Designing a minibinder for Leucine rich repeat containing 56

The target is Leucine rich repeat containing 56: QALTGQENLQEVSTLEMCVDTRESSLGNFGAHLPGLLHLKLNNSTISCIRDLGGSLRHLQVLWMCRCSLVDLHGLSSLPSLRELYIAYNGAHELGPLSLLEELEVLDLEGNGVEDMAQVHALALCPHLACLTLEGNPVCSRASPNAPQPQDPSYEYRRAVLDLLPQLSVLDDRPANERHALPAAATTGTDWLLVRDAI

Our starting binder is: FNLLYLVLEGKFYPEQRDSIIEQVKELLSEFNGPLEVVDVPIEDEGEILDMRILFFNPDNDDDFDYEKKLEEVESYRKKR

Predicted complex (target, then binder):
């Protein structure tokens, strides 16, 4: 506990870092940044939310795309989050997200979500309006135990929208469009572009 | 931890620059590497001067292209 109150960067509202926390966490770095609302950690190596410490209670937007993030436990220390961008990680258990009562935008593109039961946990986020689940195994099958030949009546988009009636947007399309687009229209050609733009 | 780069952004006056840099170095005191600092001034039309400062480790692995990162930081106007 080296610094309290005298090294305060009160005017900093946005921070971007690329770090590797495999050998040690970021500690209590957020205590130095009491005005921080937006944190971007894209392309870092941070496998667990707990590595961010507990001093980010006012944080509203978190970007952790491509961070090798797997373990979402620790999100209770980020109660003010409104937007969470964790595309291209290894997240597969979404229960911790149910603690984010203010969450409005969630990007889980390209993760390891393989069970609609995990998606159903998001029903506990009452303000969640925008969700991206494209690129997860759940898009092709409802669970890892789904009957073997793939059920031809499984309609991923409709199933998610039925479980999460609070959504206004799923996979960058309005929730009132309940049918999948033809494959050519949804090739995902822009997902690499989104990752580079940060 | 290990650091490749850090970018901070906020509404600052130019005279605050050196103090901000010193405080960031204290925040990063457990980082054991050299840091280079580059100002990337951002200007909103006629209002408060936003300032963006890039800190990076010049001894980075070959995979980090600081010139590309600097170009990205200079173009961040649209992202939120």

Every structure and binding outcome here is computed, not measured.

We begin with F1M/Q23E/P34V. Binder Phe1 rests on target Val19, Thr21 and Leu26, Gln23 on target Glu7 and Leu9, and Pro34 has no steady partner. This variant likely binds tighter than the start and becomes the parent sequence, on which we build. Met1 leaves Thr21 but adds target Met17 and Phe29, perhaps through its flexibility, though no single swap can take the credit.

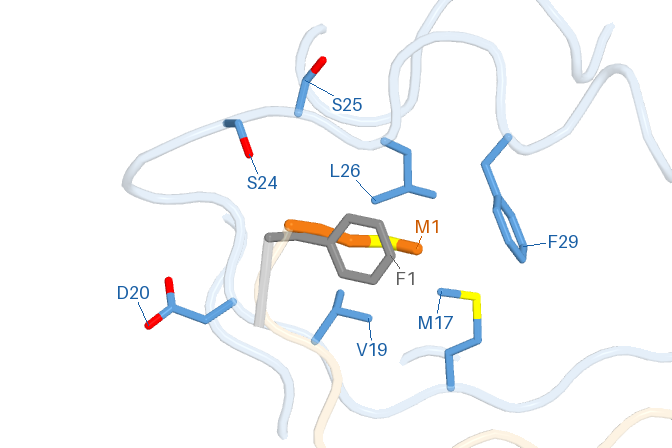
F1M, old side chain gray and new orange, with target residues including Met17, Val19, Leu26 and Phe29 in blue. Only one of the repeated predictions is pictured each time, with dashes for its possible hydrogen bonds; the text follows the consensus of the predictions, so the two can differ.

Next is E9Q/F12N. Binder Glu9 pairs its backbone with target Ser13 and Thr14, while Phe12 leans on target Glu11 and Val12. Against the parent sequence, predicted affinity falls. Gln9 preserves the pairing but Asn12 loses contact, suggesting the ring matters.

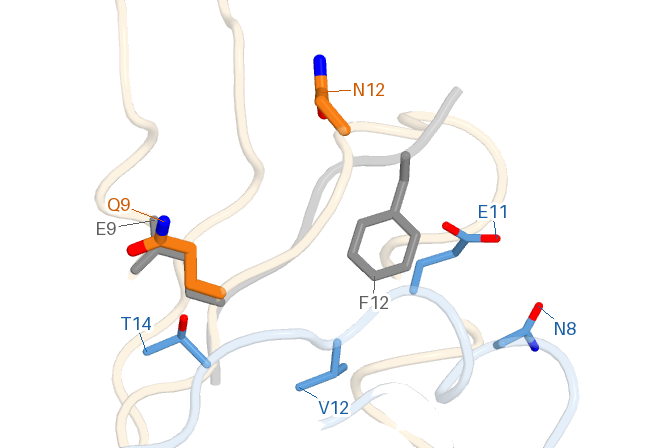
E9Q/F12N near target Glu11, Val12 and Thr14.

F12V/E23F/K69Y changes that ring, Glu23 on target Leu9, and Lys69, which forms a salt bridge with target Glu16. If these swaps go ahead, the parent sequence should be much the better binder. Phe23 reaches target Thr4, but Val12 holds only target Glu11 and the salt bridge disappears, both plausible costs.

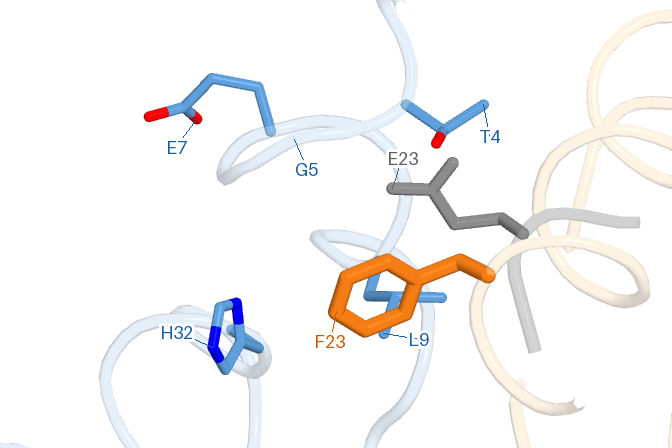
E23F near target Thr4 and Leu9.

In L4V/V24E, binder Leu4 lies against target Cys18 and Val24 grazes target Leu9. The variant is likely far looser than the parent sequence. No reliable bound arrangement emerges, so contacts cannot explain why.

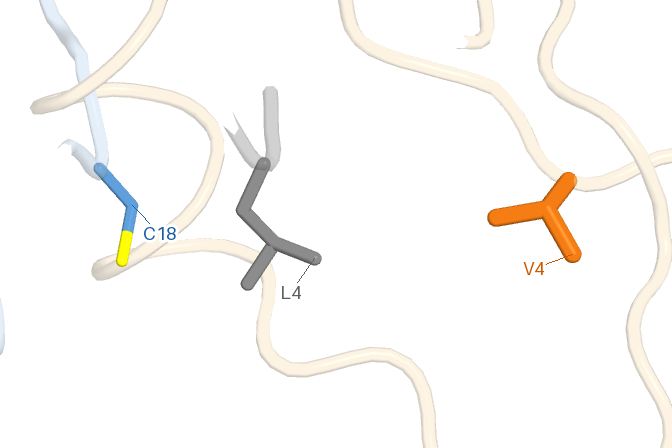
L4V beside target Cys18, laid onto the earlier design's pose.

Now consider K11W/V24L/L27T. Binder Lys11 and Val24 brush target Glu11 and Leu9 respectively, and Leu27 covers target Phe29 and His32. Predicted affinity drops far below the parent sequence's. The binder's placement is uncertain, so lost hydrophobic cover is only a guess.

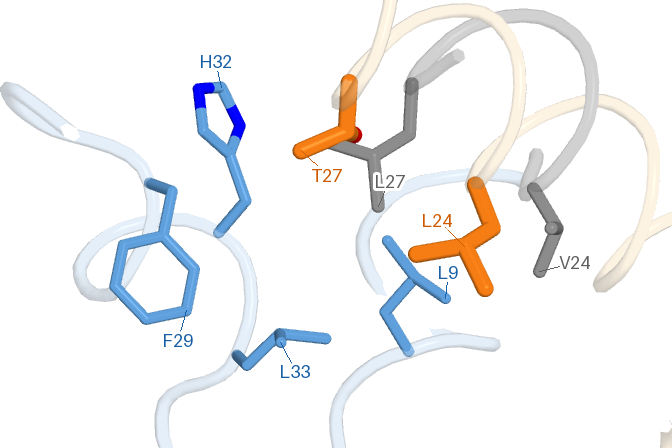
V24L/L27T near target Leu9, Phe29 and His32.

L4S/I20V changes binder Leu4, on target Cys18, and the helix residue Ile20, on target Asn8 and Leu9. With these swaps, we expect the parent sequence to be outperformed, and both carry forward. Ser4 retains its backbone bond and Val20 keeps only Asn8. Binder Phe12, Gln16 and Glu23 now engage that asparagine too, so smaller side chains may let the interface resettle.

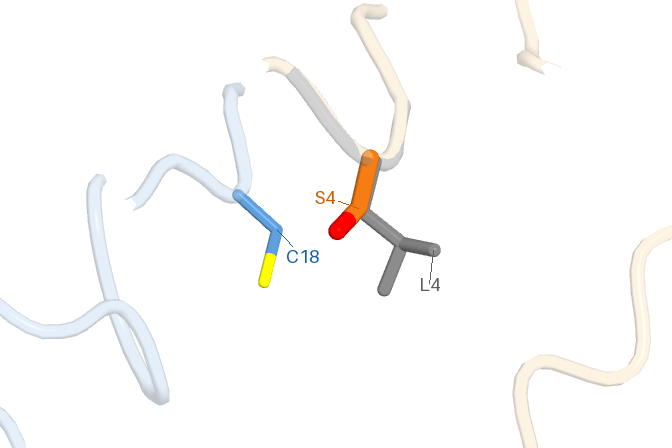
L4S beside target Cys18.

In E23R/L27E, binder Glu23 hydrogen-bonds to target Asn8 and Leu9, while Leu27 sits against target Leu9, Phe29 and His32. Binding is likely much looser than with the parent sequence. Arg23 loses those bonds, and Glu27 retains only His32, now with a hydrogen bond. Charge probably suits this largely hydrophobic patch poorly.

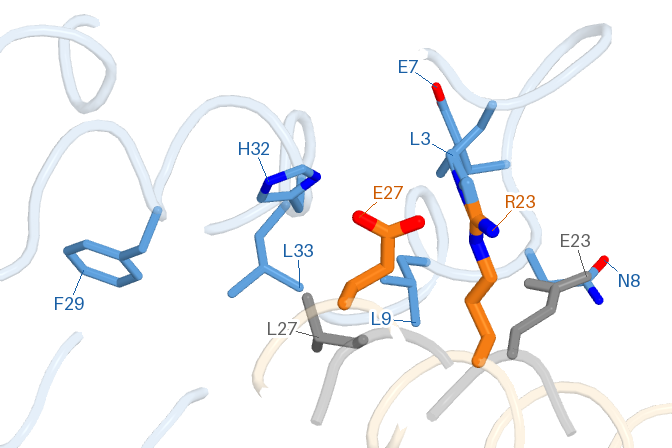
E23R/L27E near target Asn8, Leu9, Phe29 and His32.

E23L/K69A replaces the same hydrogen-bonding glutamate and the lysine paired with target Glu16. Taking the parent sequence as baseline, it sharply lowers predicted affinity. Leu23 touches target Leu3 and Leu9, but that apparently cannot repay the lost hydrogen bonds and salt bridge.

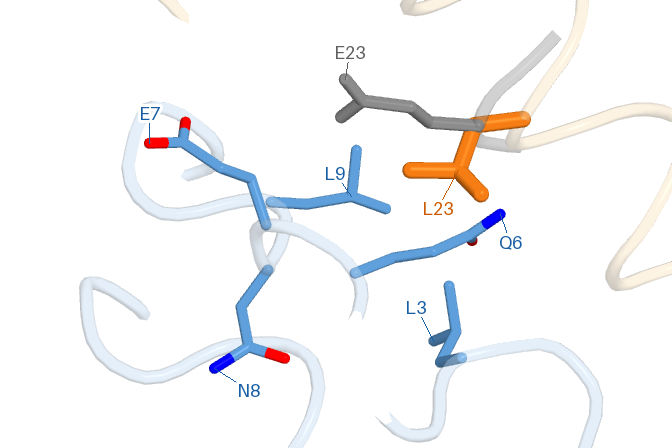
E23L near target Leu3, Asn8 and Leu9.

On the binder's first strand, L3A/E9K changes Leu3, against target Met17, and Glu9, backbone-bonded to target Thr14. If we make these swaps, the parent sequence is expected to bind far better. Lys9 maintains the pairing, while Ala3 only skims target Cys18 and Val19. Lost packing or the charge reversal could be responsible.

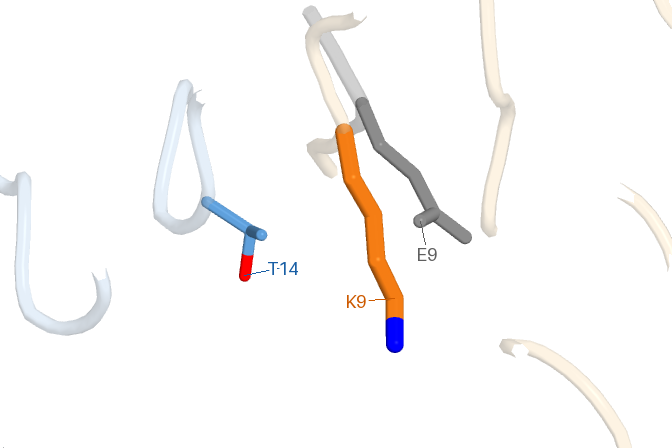
E9K beside target Thr14.

In F12N/Q16S, binder Phe12 contacts target Asn8 and Glu11, and Gln16 hydrogen-bonds to that same Asn8. This variant is likely looser than the parent sequence. Neither replacement holds a steady contact, perhaps because both are too short.

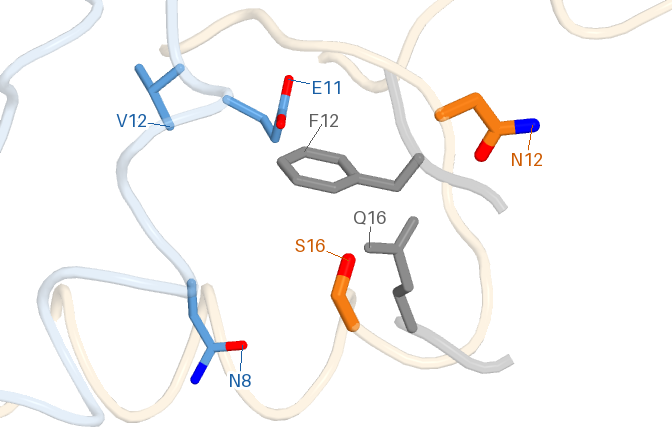
F12N/Q16S near target Asn8, Glu11 and Val12.

L3I/K79R alters binder Leu3, on target Met17, and Lys79, near the like charge of target Lys40. Predicted affinity stays at about baseline, and we keep the parent sequence. Arg79 has no lasting partner, while Ile3 touches target Met17 and Val19, suggesting a similar hydrophobic side chain serves equally well.

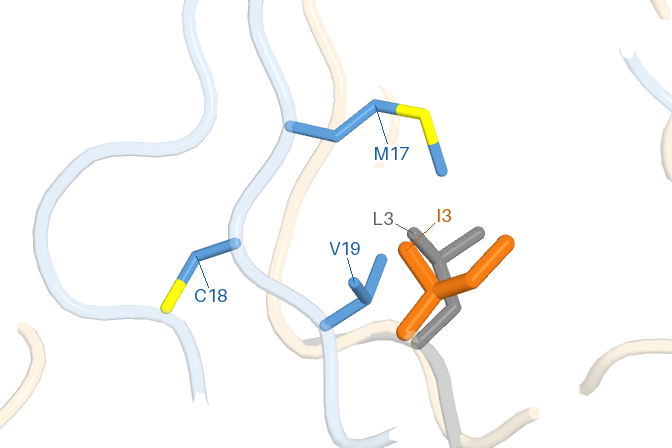
L3I near target Met17 and Val19.

L3E/V20P changes that leucine again, along with binder Val20 on target Asn8. If it goes ahead, the parent sequence is predicted to bind far better. There is no trustworthy pose to inspect, though charge beside target Met17 or proline within a helix could each be disruptive.

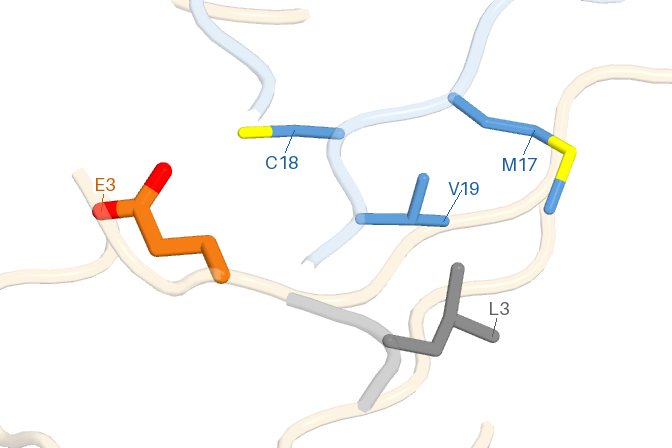
L3E near target Met17, Cys18 and Val19, laid onto the earlier design's pose.

In E23Q/Y76S, binder Glu23 hydrogen-bonds to target Asn8 and Leu9, and Tyr76 to target Glu16. The variant likely binds on par with the parent sequence, which stays. Gln23 bonds to the backbone of target Gly5 instead, possibly compensating for several lost Asn8 contacts. Ser76 loses touch, so the tyrosine looks dispensable.

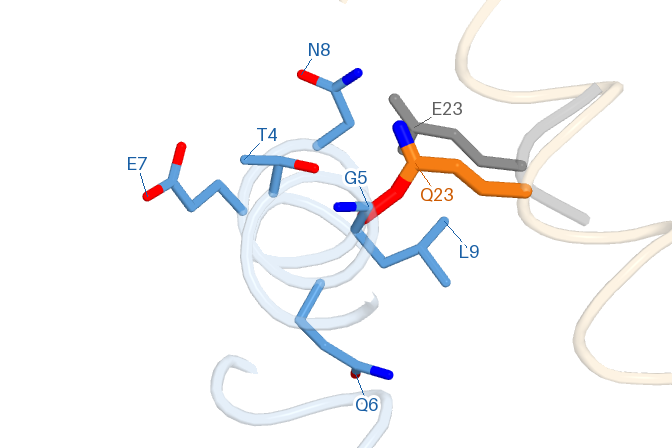
E23Q near target Gly5, Asn8 and Leu9.

With L6M/E36K, we change binder Leu6, nestled among target Leu15, Met17 and Phe29, and Glu36, which has no steady target contact. Predicted affinity rises over the parent sequence, and both swaps carry forward. Met6 keeps the same partners, Lys36 finds none, and binder Tyr5 and Leu8 gain target Met17 and Leu33 respectively. Methionine may ease its neighbors into place, though the charge change could also contribute.

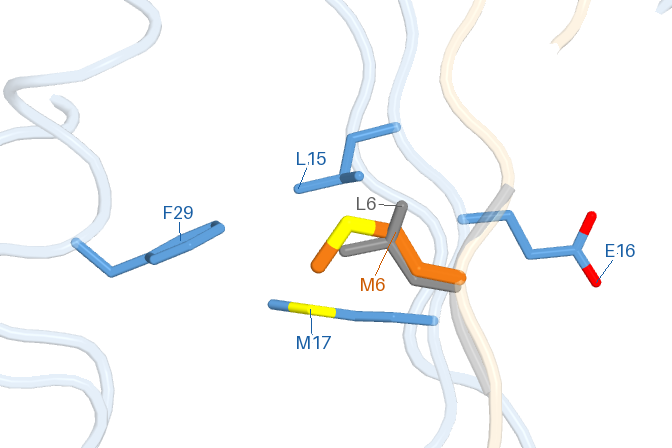
L6M among target Leu15, Met17 and Phe29.

In Y5G/K69F, binder Tyr5 lies across target Glu16, Met17 and Cys18, and both it and Lys69 bond to that glutamate. Make these swaps, and the parent sequence is expected to bind much better. Gly5 keeps only its backbone bond, and Phe69 merely grazes target Cys18. Leaving Glu16 without these partners is a probable cost.

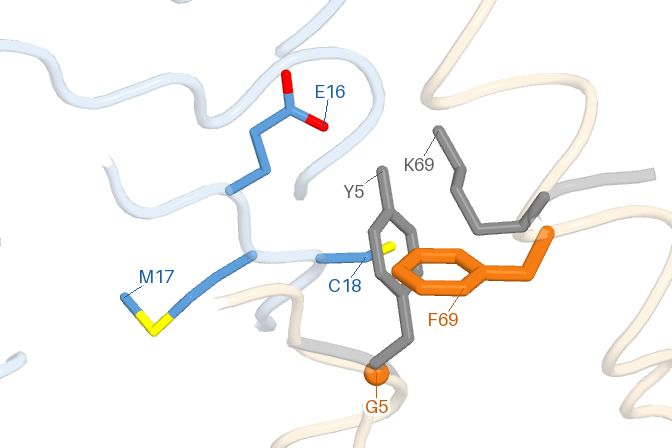
Y5G/K69F near target Glu16, Met17 and Cys18.

The best design overall carries F1M/L4S/L6M/I20V/Q23E/P34V/E36K. It is predicted to bind far better than the start, with a confidently modelled interface.

Its sequence is: MNLSYMVLEGKFYPEQRDSVIEEVKELLSEFNGVLKVVDVPIEDEGEILDMRILFFNPDNDDDFDYEKKLEEVESYRKKR

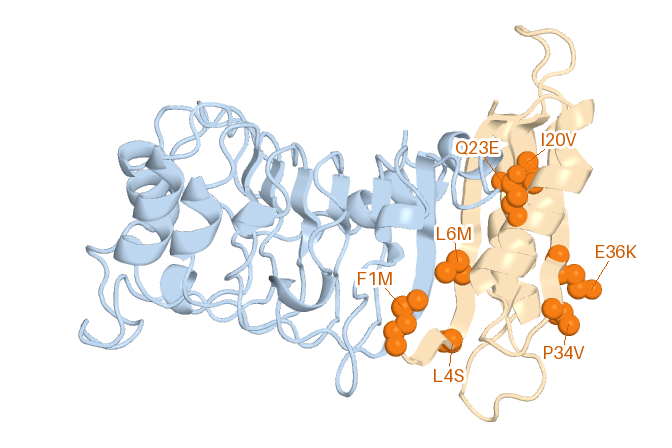
The final complex, target pale blue and binder pale orange, with side chains changed from the start as orange spheres.

So what does this target want? The predictions favor a binder strand paired backbone to backbone along target Ser13 to Asp20. Its hydrophobic side chains cover target Leu15, Met17, Phe29 and their neighbors: methionine at binder positions 1 and 6, leucine or isoleucine at 3, and leucine at 8. Small Ser4 suffices, at least alongside Val20.

They also favor binder Tyr5 and Lys69 at target Glu16, binder Phe12 near target Asn8 and Glu11, a hydrogen-bonding glutamate or glutamine at binder position 23, and Leu27 over target Phe29 and His32. They argue against shrinking binder residues 3, 5 or 12, putting charge at 3, 24 or 27, placing proline at 20, or giving up the salt bridge. Because these swaps came in groups, each individual preference remains an inference.